Biochemist: The target is a bacterial toxin: MLKILTSPEAENDLDEIWWYIAQDNPDSADKLLDEIEETSRKLARFINMGRSRDELHPGLKSFPVGMYLIFYMPICGGIEIVRVLHGMMDIDSFF

The starting binder is a nanobody, numbered sequentially along its chain: EVQLVESGGGLVQPGGSLRLSCAASGRTFSIRLMAWYRQAPGKGRELVAGILRTGLPQYADSVKGRFTISRDNAKNTLYLQMNSLRPEDTAVYYCAAPTRLYRTGYRELADLFDYWGQGTLVTVSS

Computed backbone of the complex, before any changes:
């Protein structure tokens, strides 16, 4: 079974993304989180789909979903979702 | 199971201030979001403010700049500081929390919330 672990920081990221959107449109917030989850399952199967982000941290990769980036790393048996950040953010400050 | 108990309601003059509290007990480590709702007579419930466990708040437009939501995770207590109160703020105020944040089939944000307190009445009147 492929593992997908979500870091505490990424869990907080997802909660904040959901909360910002759900205030105005709960269905859209849920849809985005579903897309992130579905994409995470693809990344666990095809780890090299994402862009290498070794400049931020060795082994780190990123992959876009809408206006957001999933940051992940390989682990034994799958991936870890490290952060989920808006593409307009100062990414370096989070690593 | 989570239990929510509000306190701090009362009668206050326009322009006055009031602080509401909500004590949470039970499986409180699972509460990732808490909110205040209010219901005026003959009206539906409306979101006043909500706050994530991370401390990120959101407010209804009608209360921005006047109300402040906060939570003390160590005490499992939610607060609402209400300043510059107006007669239209008169309502029963409810503390609420969901069991889950997302992946529900709900149509409105209020449907997310499974746990509700009994409410505390705030009356703003001369």
């Amino acid at each position: 079974m492929l593992k997908i672990l979500t870091s505490p920081e990424a869990e907080n990221d997802l909660d904040e993304i959901w909360w910002y959107i759900a205030q105005d449109n709960p269905d859209s917030a849920d849809k985005l989180l579903d897309e992130i989850e579905e994409t995470s399952r693809k990344l666990a199967r095809f780890i090299n789909m994402g862009r290498s982000r070794d400049e931020l941290h060795p082994g780190l990769k990123s992959f876009p979903v809408g206006m957001y980036l999933i940051f992940y790393m390989p682990i034994c048996g799958g991936i870890e979702i490290v952060r989920v950040l808006h593409g307009m953010m100062d990414i370096d400050s989070f690593f | 199971e989570v239990q929510l108990v509000e306190s701090g309601g009362g009668l206050v003059q326009p322009g006055g201030s009031l602080r509401l509290s909500c004590a949470a007990s039970g499986r409180t480590f699972s509460i990732r979001l808490m909110a205040w709702y209010r219901q005026a007579p003959g009206k539906g419930r409306e979101l006043v403010a909500g706050i994530l466990r991370t401390g990120l708040p959101q407010y209804a437009d009608s209360v921005k700049g006047r109300f402040t939501i906060s939570r003390d995770n160590a005490k499992n207590t939610l607060y609402l500081q209400m300043n510059s109160l107006r007669p239209e703020d008169t309502a029963v105020y409810y503390c609420a929390a969901p069991t889950r944040l997302y992946r529900t089939g709900y149509r409105e944000l209020a449907d997310l919330f499974d746990y509700w307190g009994q409410g505390t009445l705030v009356t703003v009147s001369s």

Every structure and outcome here is a computed prediction, with nothing measured in a lab.

Does L33K/Y102H/R103S compromise binding relative to the starting design?

Structural biologist: Yes, it is predicted to compromise it severely. Beforehand, binder L33 rests against target W19, and binder Y102 against target W18 and L33. Binder R103 forms salt bridges with target D34 and E37 and a backbone hydrogen bond to D30. The variant has no reliable pose, but lysine brings charge to a hydrophobic contact, histidine offers a smaller ring, and serine cannot form salt bridges. Any of these could contribute. The start remains the working design.

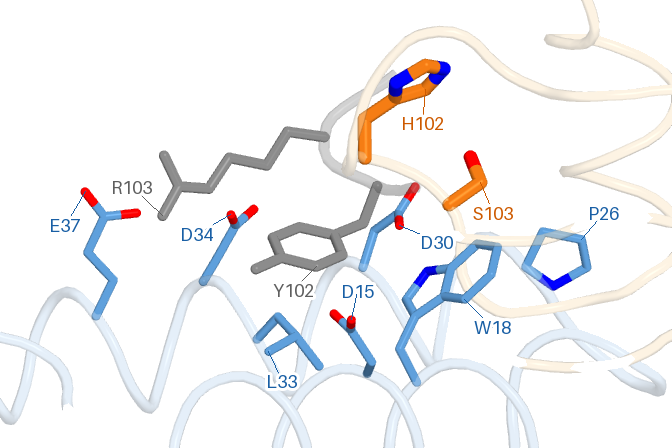
Y102H/R103S laid onto the earlier pose near target W18, L33, D34 and E37, with old side chains gray, new ones orange and target residues blue. Each close-up shows one of several predicted models, with close polar atoms joined by dashes; the text counts only contacts that most of the models share.

Biochemist: Does Q58Y/L101F/E108L weaken or strengthen binding?

Structural biologist: It greatly weakens predicted binding and is dropped. Binder Q58 in CDR2 lies against target W19 and Q23. In CDR3, L101 meets target D15 and W18, while binder E108 only grazes target P26. The new rings may be too bulky for their sites, though the variant cannot be placed confidently enough to tell.

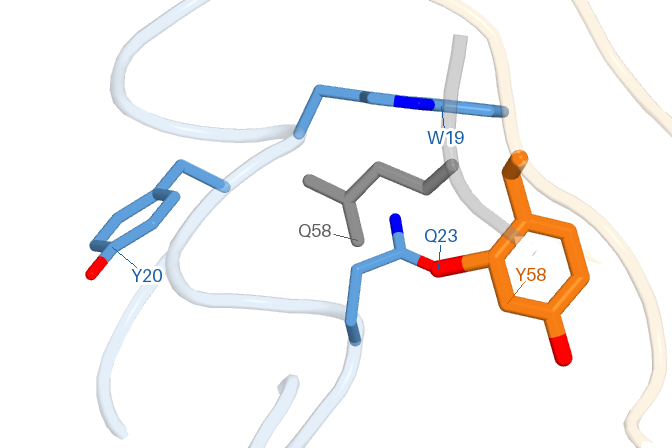
Q58Y beside target W19, Y20 and Q23.

Biochemist: Tighter or looser binding after L33N/L52H?

Structural biologist: Much looser, as modelled, so both leucines stay. Each touches target W19, and binder L52 also lies along target D15 and E16. No dependable pose emerges with the replacements. My inference is that polar side chains make poorer partners for that broad tryptophan ring.

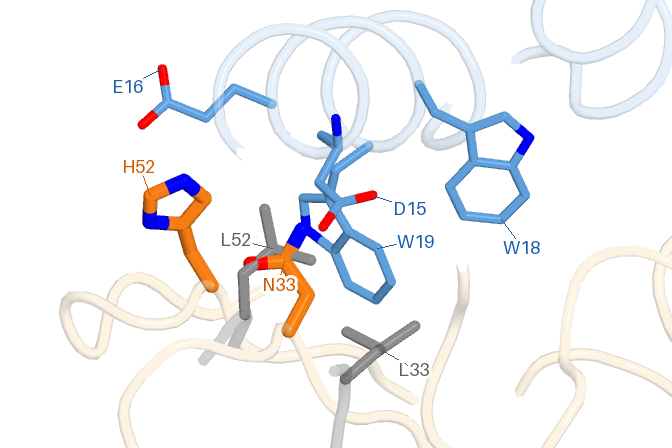
L33N/L52H with target D15, E16, W18 and W19.

Biochemist: Does L56D/Y102I compromise binding?

Structural biologist: Yes, badly in the prediction, and it is discarded. Binder L56 sits against target E16 and W19, so aspartate would put one negative charge beside another. Isoleucine at binder 102 removes the ring that meets target W18 and L33. Both explanations are plausible, but the variant's placement is uncertain.

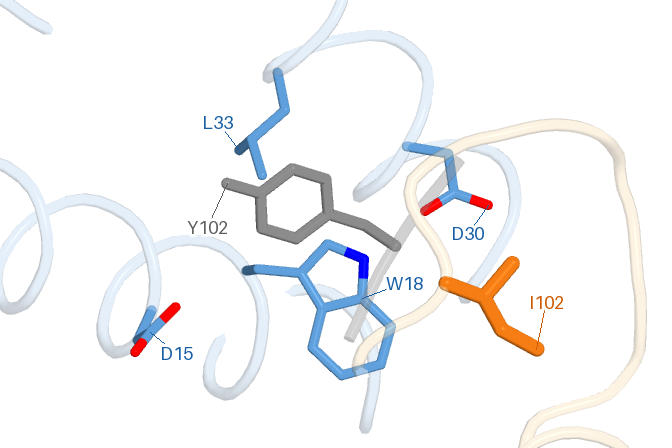
Y102I near target D15, W18, D30 and L33.

Biochemist: Is binding weakened or strengthened by L33Y/L52T/R107L?

Structural biologist: Predicted binding is sharply weakened, with no trustworthy pose, so the working design stands. Binder R107 has no consistent target contact to lose. That points suspicion at the two leucines on target W19, where tyrosine may crowd the ring and threonine may fall short of it.

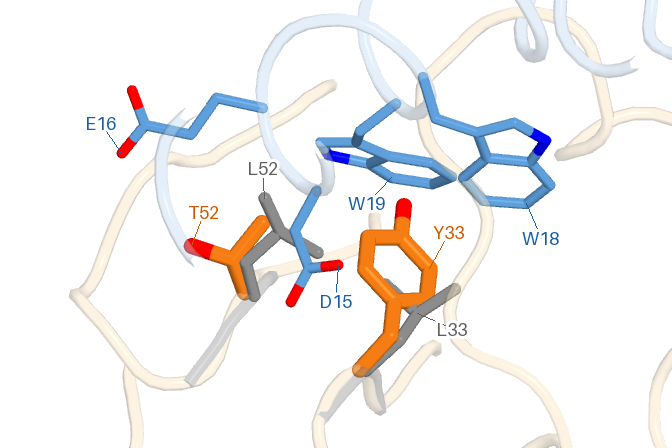
L33Y/L52T laid onto the earlier pose, with target D15, E16, W18 and W19.

Biochemist: Tighter or looser with L56Y/Y106P?

Structural biologist: Neither, really, by the prediction, and the pair is not kept. Tyrosine at binder 56 retains target E16 and W19 and also reaches Y20. Proline at binder 106 gives up packing against target P26 and merely brushes D27. A gain and a loss may cancel, or both may matter little.

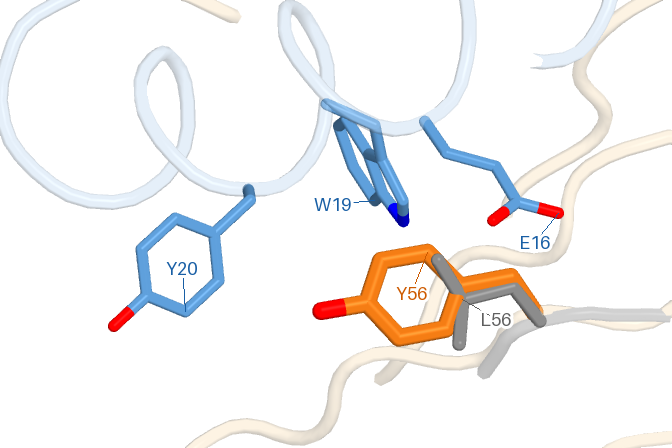
L56Y alongside target E16, W19 and Y20.

Biochemist: Does L56F/E108N compromise binding relative to the working design?

Structural biologist: No, it's a predicted improvement, and this becomes the working design. Binder F56 covers target E16 and W19 and extends to Y20, giving that aromatic patch a larger nonpolar partner. Binder 108 loses its faint touch on target P26, while binder G50 gains a backbone hydrogen bond to target W19. The ring is an appealing explanation, but asparagine also removes a negative charge facing an acidic target, so neither mutation gets sole credit.

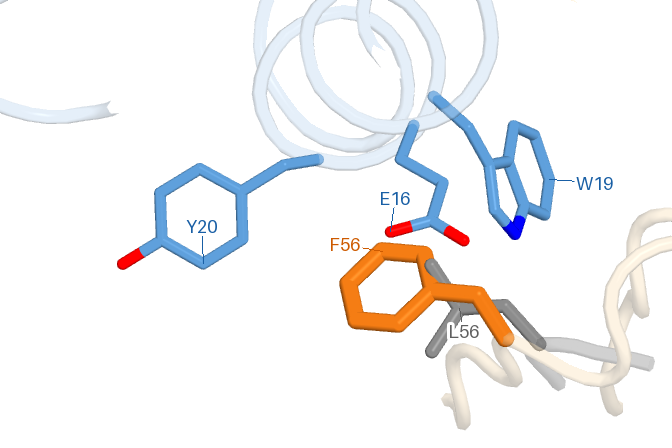
L56F alongside target E16, W19 and Y20.

Biochemist: Does Q58F/Y102L weaken or strengthen binding?

Structural biologist: It weakens computed binding considerably and is set aside. Binder F58 still meets target W19 and Q23. Binder L102 contacts target D15 and W18, with a backbone hydrogen bond to W18, but loses the tyrosine's hydrogen bond to D15 and its packing on target L33. Although binder R103 and T104 gain contacts around target D30, the CDR2 side gives ground: F56 leaves target Y20, and binder G50 and Y59 lose their backbone hydrogen bonds to target W19 and Q23, respectively. The pair seems to shift how the whole binder sits.

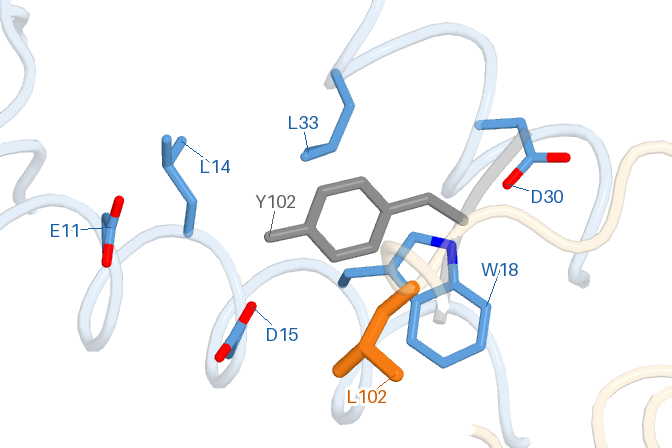
Y102L among target L14, D15, W18, D30 and L33.

Biochemist: Tighter or looser after L101P/T104A?

Structural biologist: Far looser in the prediction, so neither is retained. Binder L101 loses its hold on target D15 and W18, and binder T104 its light touch on target D30. The backbone hydrogen bonds of binder G50 and Y59 also vanish, and binder Y102 leaves target L33. Proline restricts the backbone as well as shortening the side chain, so it may reshape CDR3.

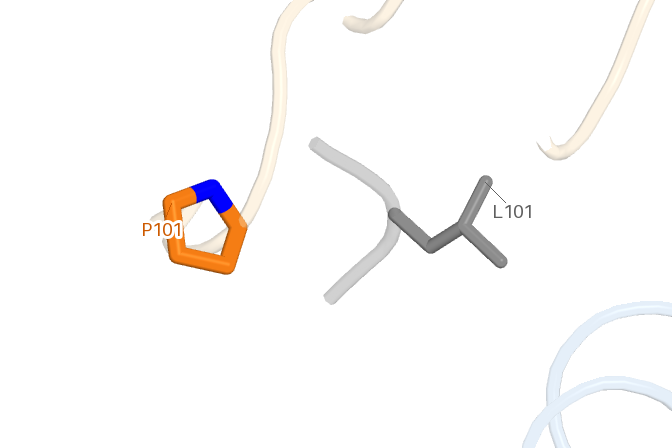
L101P with the old binder laid onto the new pose and no target residue near enough to draw.

Biochemist: Is binding compromised by F29S/P57A/Y102W?

Structural biologist: No, it is predicted to match the working design, which stays as it is. Binder 29 makes no lasting contact either way, and binder 57 just skims target W19. Tryptophan at binder 102 preserves the tyrosine's packing on target W18 and L33 and its hydrogen bond to D15, and adds target L14. A larger ring that can still donate a hydrogen bond appears to fit.

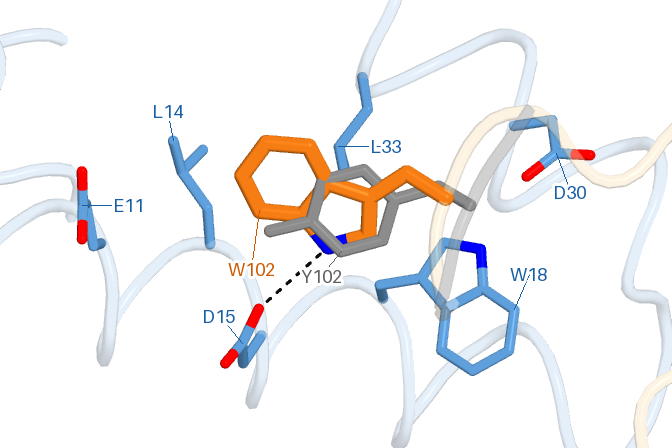
Y102W among target L14, D15, W18 and L33.

Biochemist: Does L33Q/T54H weaken or strengthen binding?

Structural biologist: It weakens modelled binding drastically and is dropped. Binder L33 normally touches target W19, while binder T54 rests on target N12 and hydrogen bonds to E16. Without a reliable new pose, I can only infer that glutamine suits the ring poorly, or that histidine cannot reproduce the small threonine's bonding geometry.

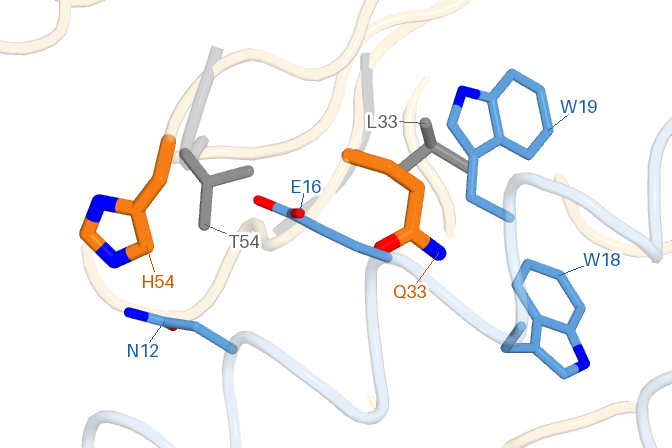
L33Q/T54H laid onto the earlier pose, with target N12, E16, W18 and W19.

Biochemist: Tighter or looser with R53K/R103K?

Structural biologist: Neither; predicted binding is about level, and the arginines stay. Binder 53 loses only glancing contacts with target N12 and D15. In this working design's pose, binder R103 just brushes target D30, and lysine does likewise. Both mutations preserve positive charge near acidic residues, which may be why they are tolerated.

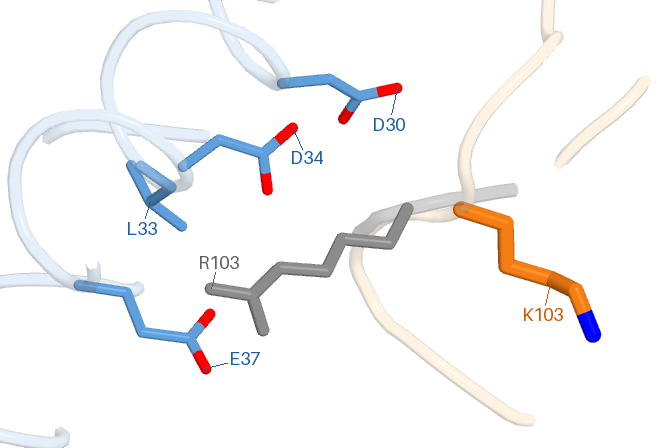
R103K near target D30, L33, D34 and E37.

Biochemist: Does G50L/I51Y/Q58K compromise binding?

Structural biologist: Yes, the predicted loss is large, and the variant, which has no convincing pose, is discarded. All three binder positions border target W19: G50 bonds to it through the backbone, I51 grazes it, and Q58 lies against it and target Q23. Added bulk could crowd the ring, and lysine would introduce a charge beside it.

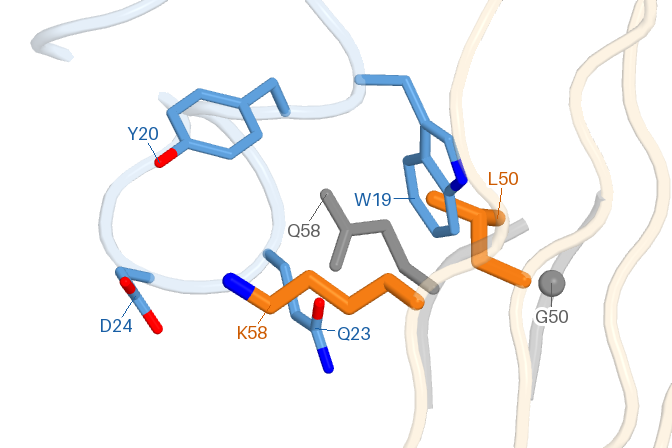
G50L/Q58K laid onto the earlier pose, with target W19, Y20, Q23 and D24.

Biochemist: Does Y102W/L112V weaken or strengthen binding?

Structural biologist: It strengthens predicted binding, and both mutations join the working design. Binder 102 moves from target D15 and W18 to lie along D30, L33, D34 and E37, hydrogen bonding to D34. Binder V112 keeps target W18 and adds P26. Binder T104 now packs against target W18, and new backbone hydrogen bonds link binder L101 to target W18 and binder T104 to target D30, although those of binder G50 and Y59 disappear.

In its earlier round, Y102W sits differently and comes with no net gain. The smaller valine may let CDR3 settle into a new arrangement, but L112V is not tested alone.

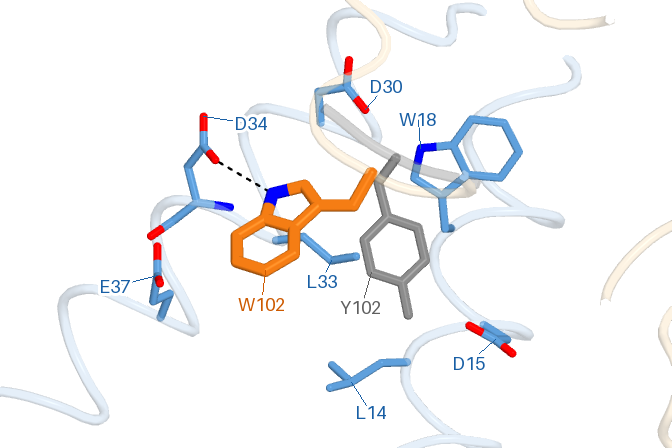
Y102W with target D15, W18, D30, L33, D34 and E37.

Biochemist: Tighter or looser after R32K/P57A/Y106A?

Structural biologist: Tighter, as computed, and all three carry forward. Lysine at binder 32 in CDR1 keeps the salt bridge to target D15 and also packs against it. Binder 57 still only skims target W19. Binder 106 trades a backbone-to-backbone hydrogen bond with target D27 for packing on P26, whose nonpolar ring suits alanine's methyl group. These modest changes don't reveal which mutation is responsible.

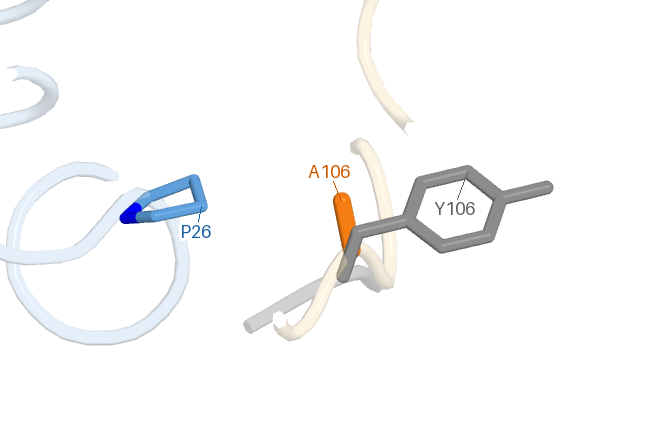
Y106A beside target P26.

Biochemist: Does F56L/R107S compromise binding?

Structural biologist: No, predicted binding holds about steady, and the working design is unchanged. Leucine at binder 56 keeps target E16 and W19 but loses Y20, and binder framework residue L47 leaves target W19. Binder 107 grazes target N25 and P26 either way. Reaching Y20 therefore looks dispensable in this setting.

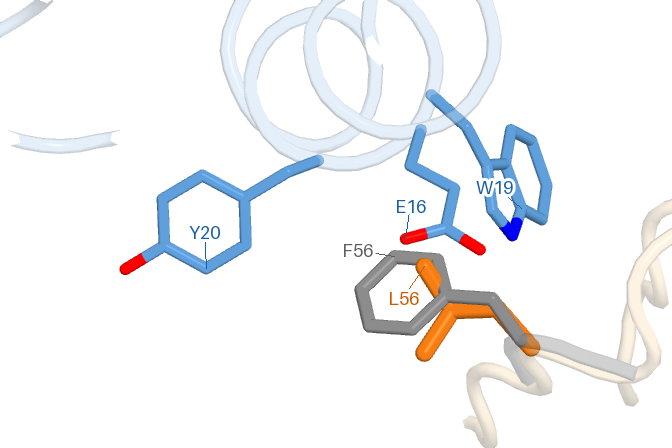
F56L alongside target E16, W19 and Y20.

Biochemist: Which design comes out best overall?

Structural biologist: The one carrying R32K/L56F/P57A/Y102W/Y106A/E108N/L112V. Its interface is confidently modelled, and it is predicted to bind far better than the start.

Its sequence is: EVQLVESGGGLVQPGGSLRLSCAASGRTFSIKLMAWYRQAPGKGRELVAGILRTGFAQYADSVKGRFTISRDNAKNTLYLQMNSLRPEDTAVYYCAAPTRLWRTGARNLADVFDYWGQGTLVTVSS

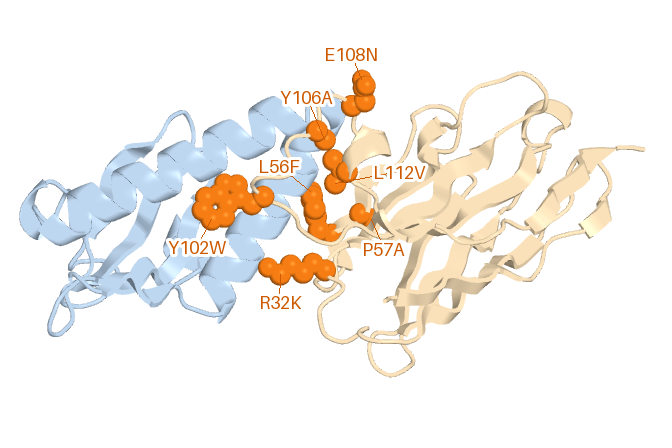
The whole final complex, with the target pale blue, the binder pale orange and side chains that differ from the start as orange spheres.

Biochemist: What does this target want from a binder?

Structural biologist: The predictions favor hydrophobic cover for the target's helical W18 and W19, with polar partners for the surrounding acids. Around target W19, that means binder leucines at 33, 47, 52 and 109, glutamine at 58, and phenylalanine or leucine at 56, where tyrosine also seems tolerated. Around target W18, they favor binder L101 and T104, plus V112 paired with a W102 that reaches target L33 and D34.

For the acids, the favored design sets binder K32 against target D15, binder T54 against target E16, and binder R103 against target D34 and E37, despite the like charge of nearby target R41. Binder residues 103 to 105 make backbone hydrogen bonds to target D30, and alanine at binder 106 suffices for target P26.

The predictions discourage polar or aromatic replacements for binder L33 and L52, an acid at 56, extra bulk at 50, 54 or 58, lysine at 58, proline or phenylalanine at 101, and anything tried that is smaller than tyrosine at 102. Each warning comes from combined mutations, so it remains an inference for any single position.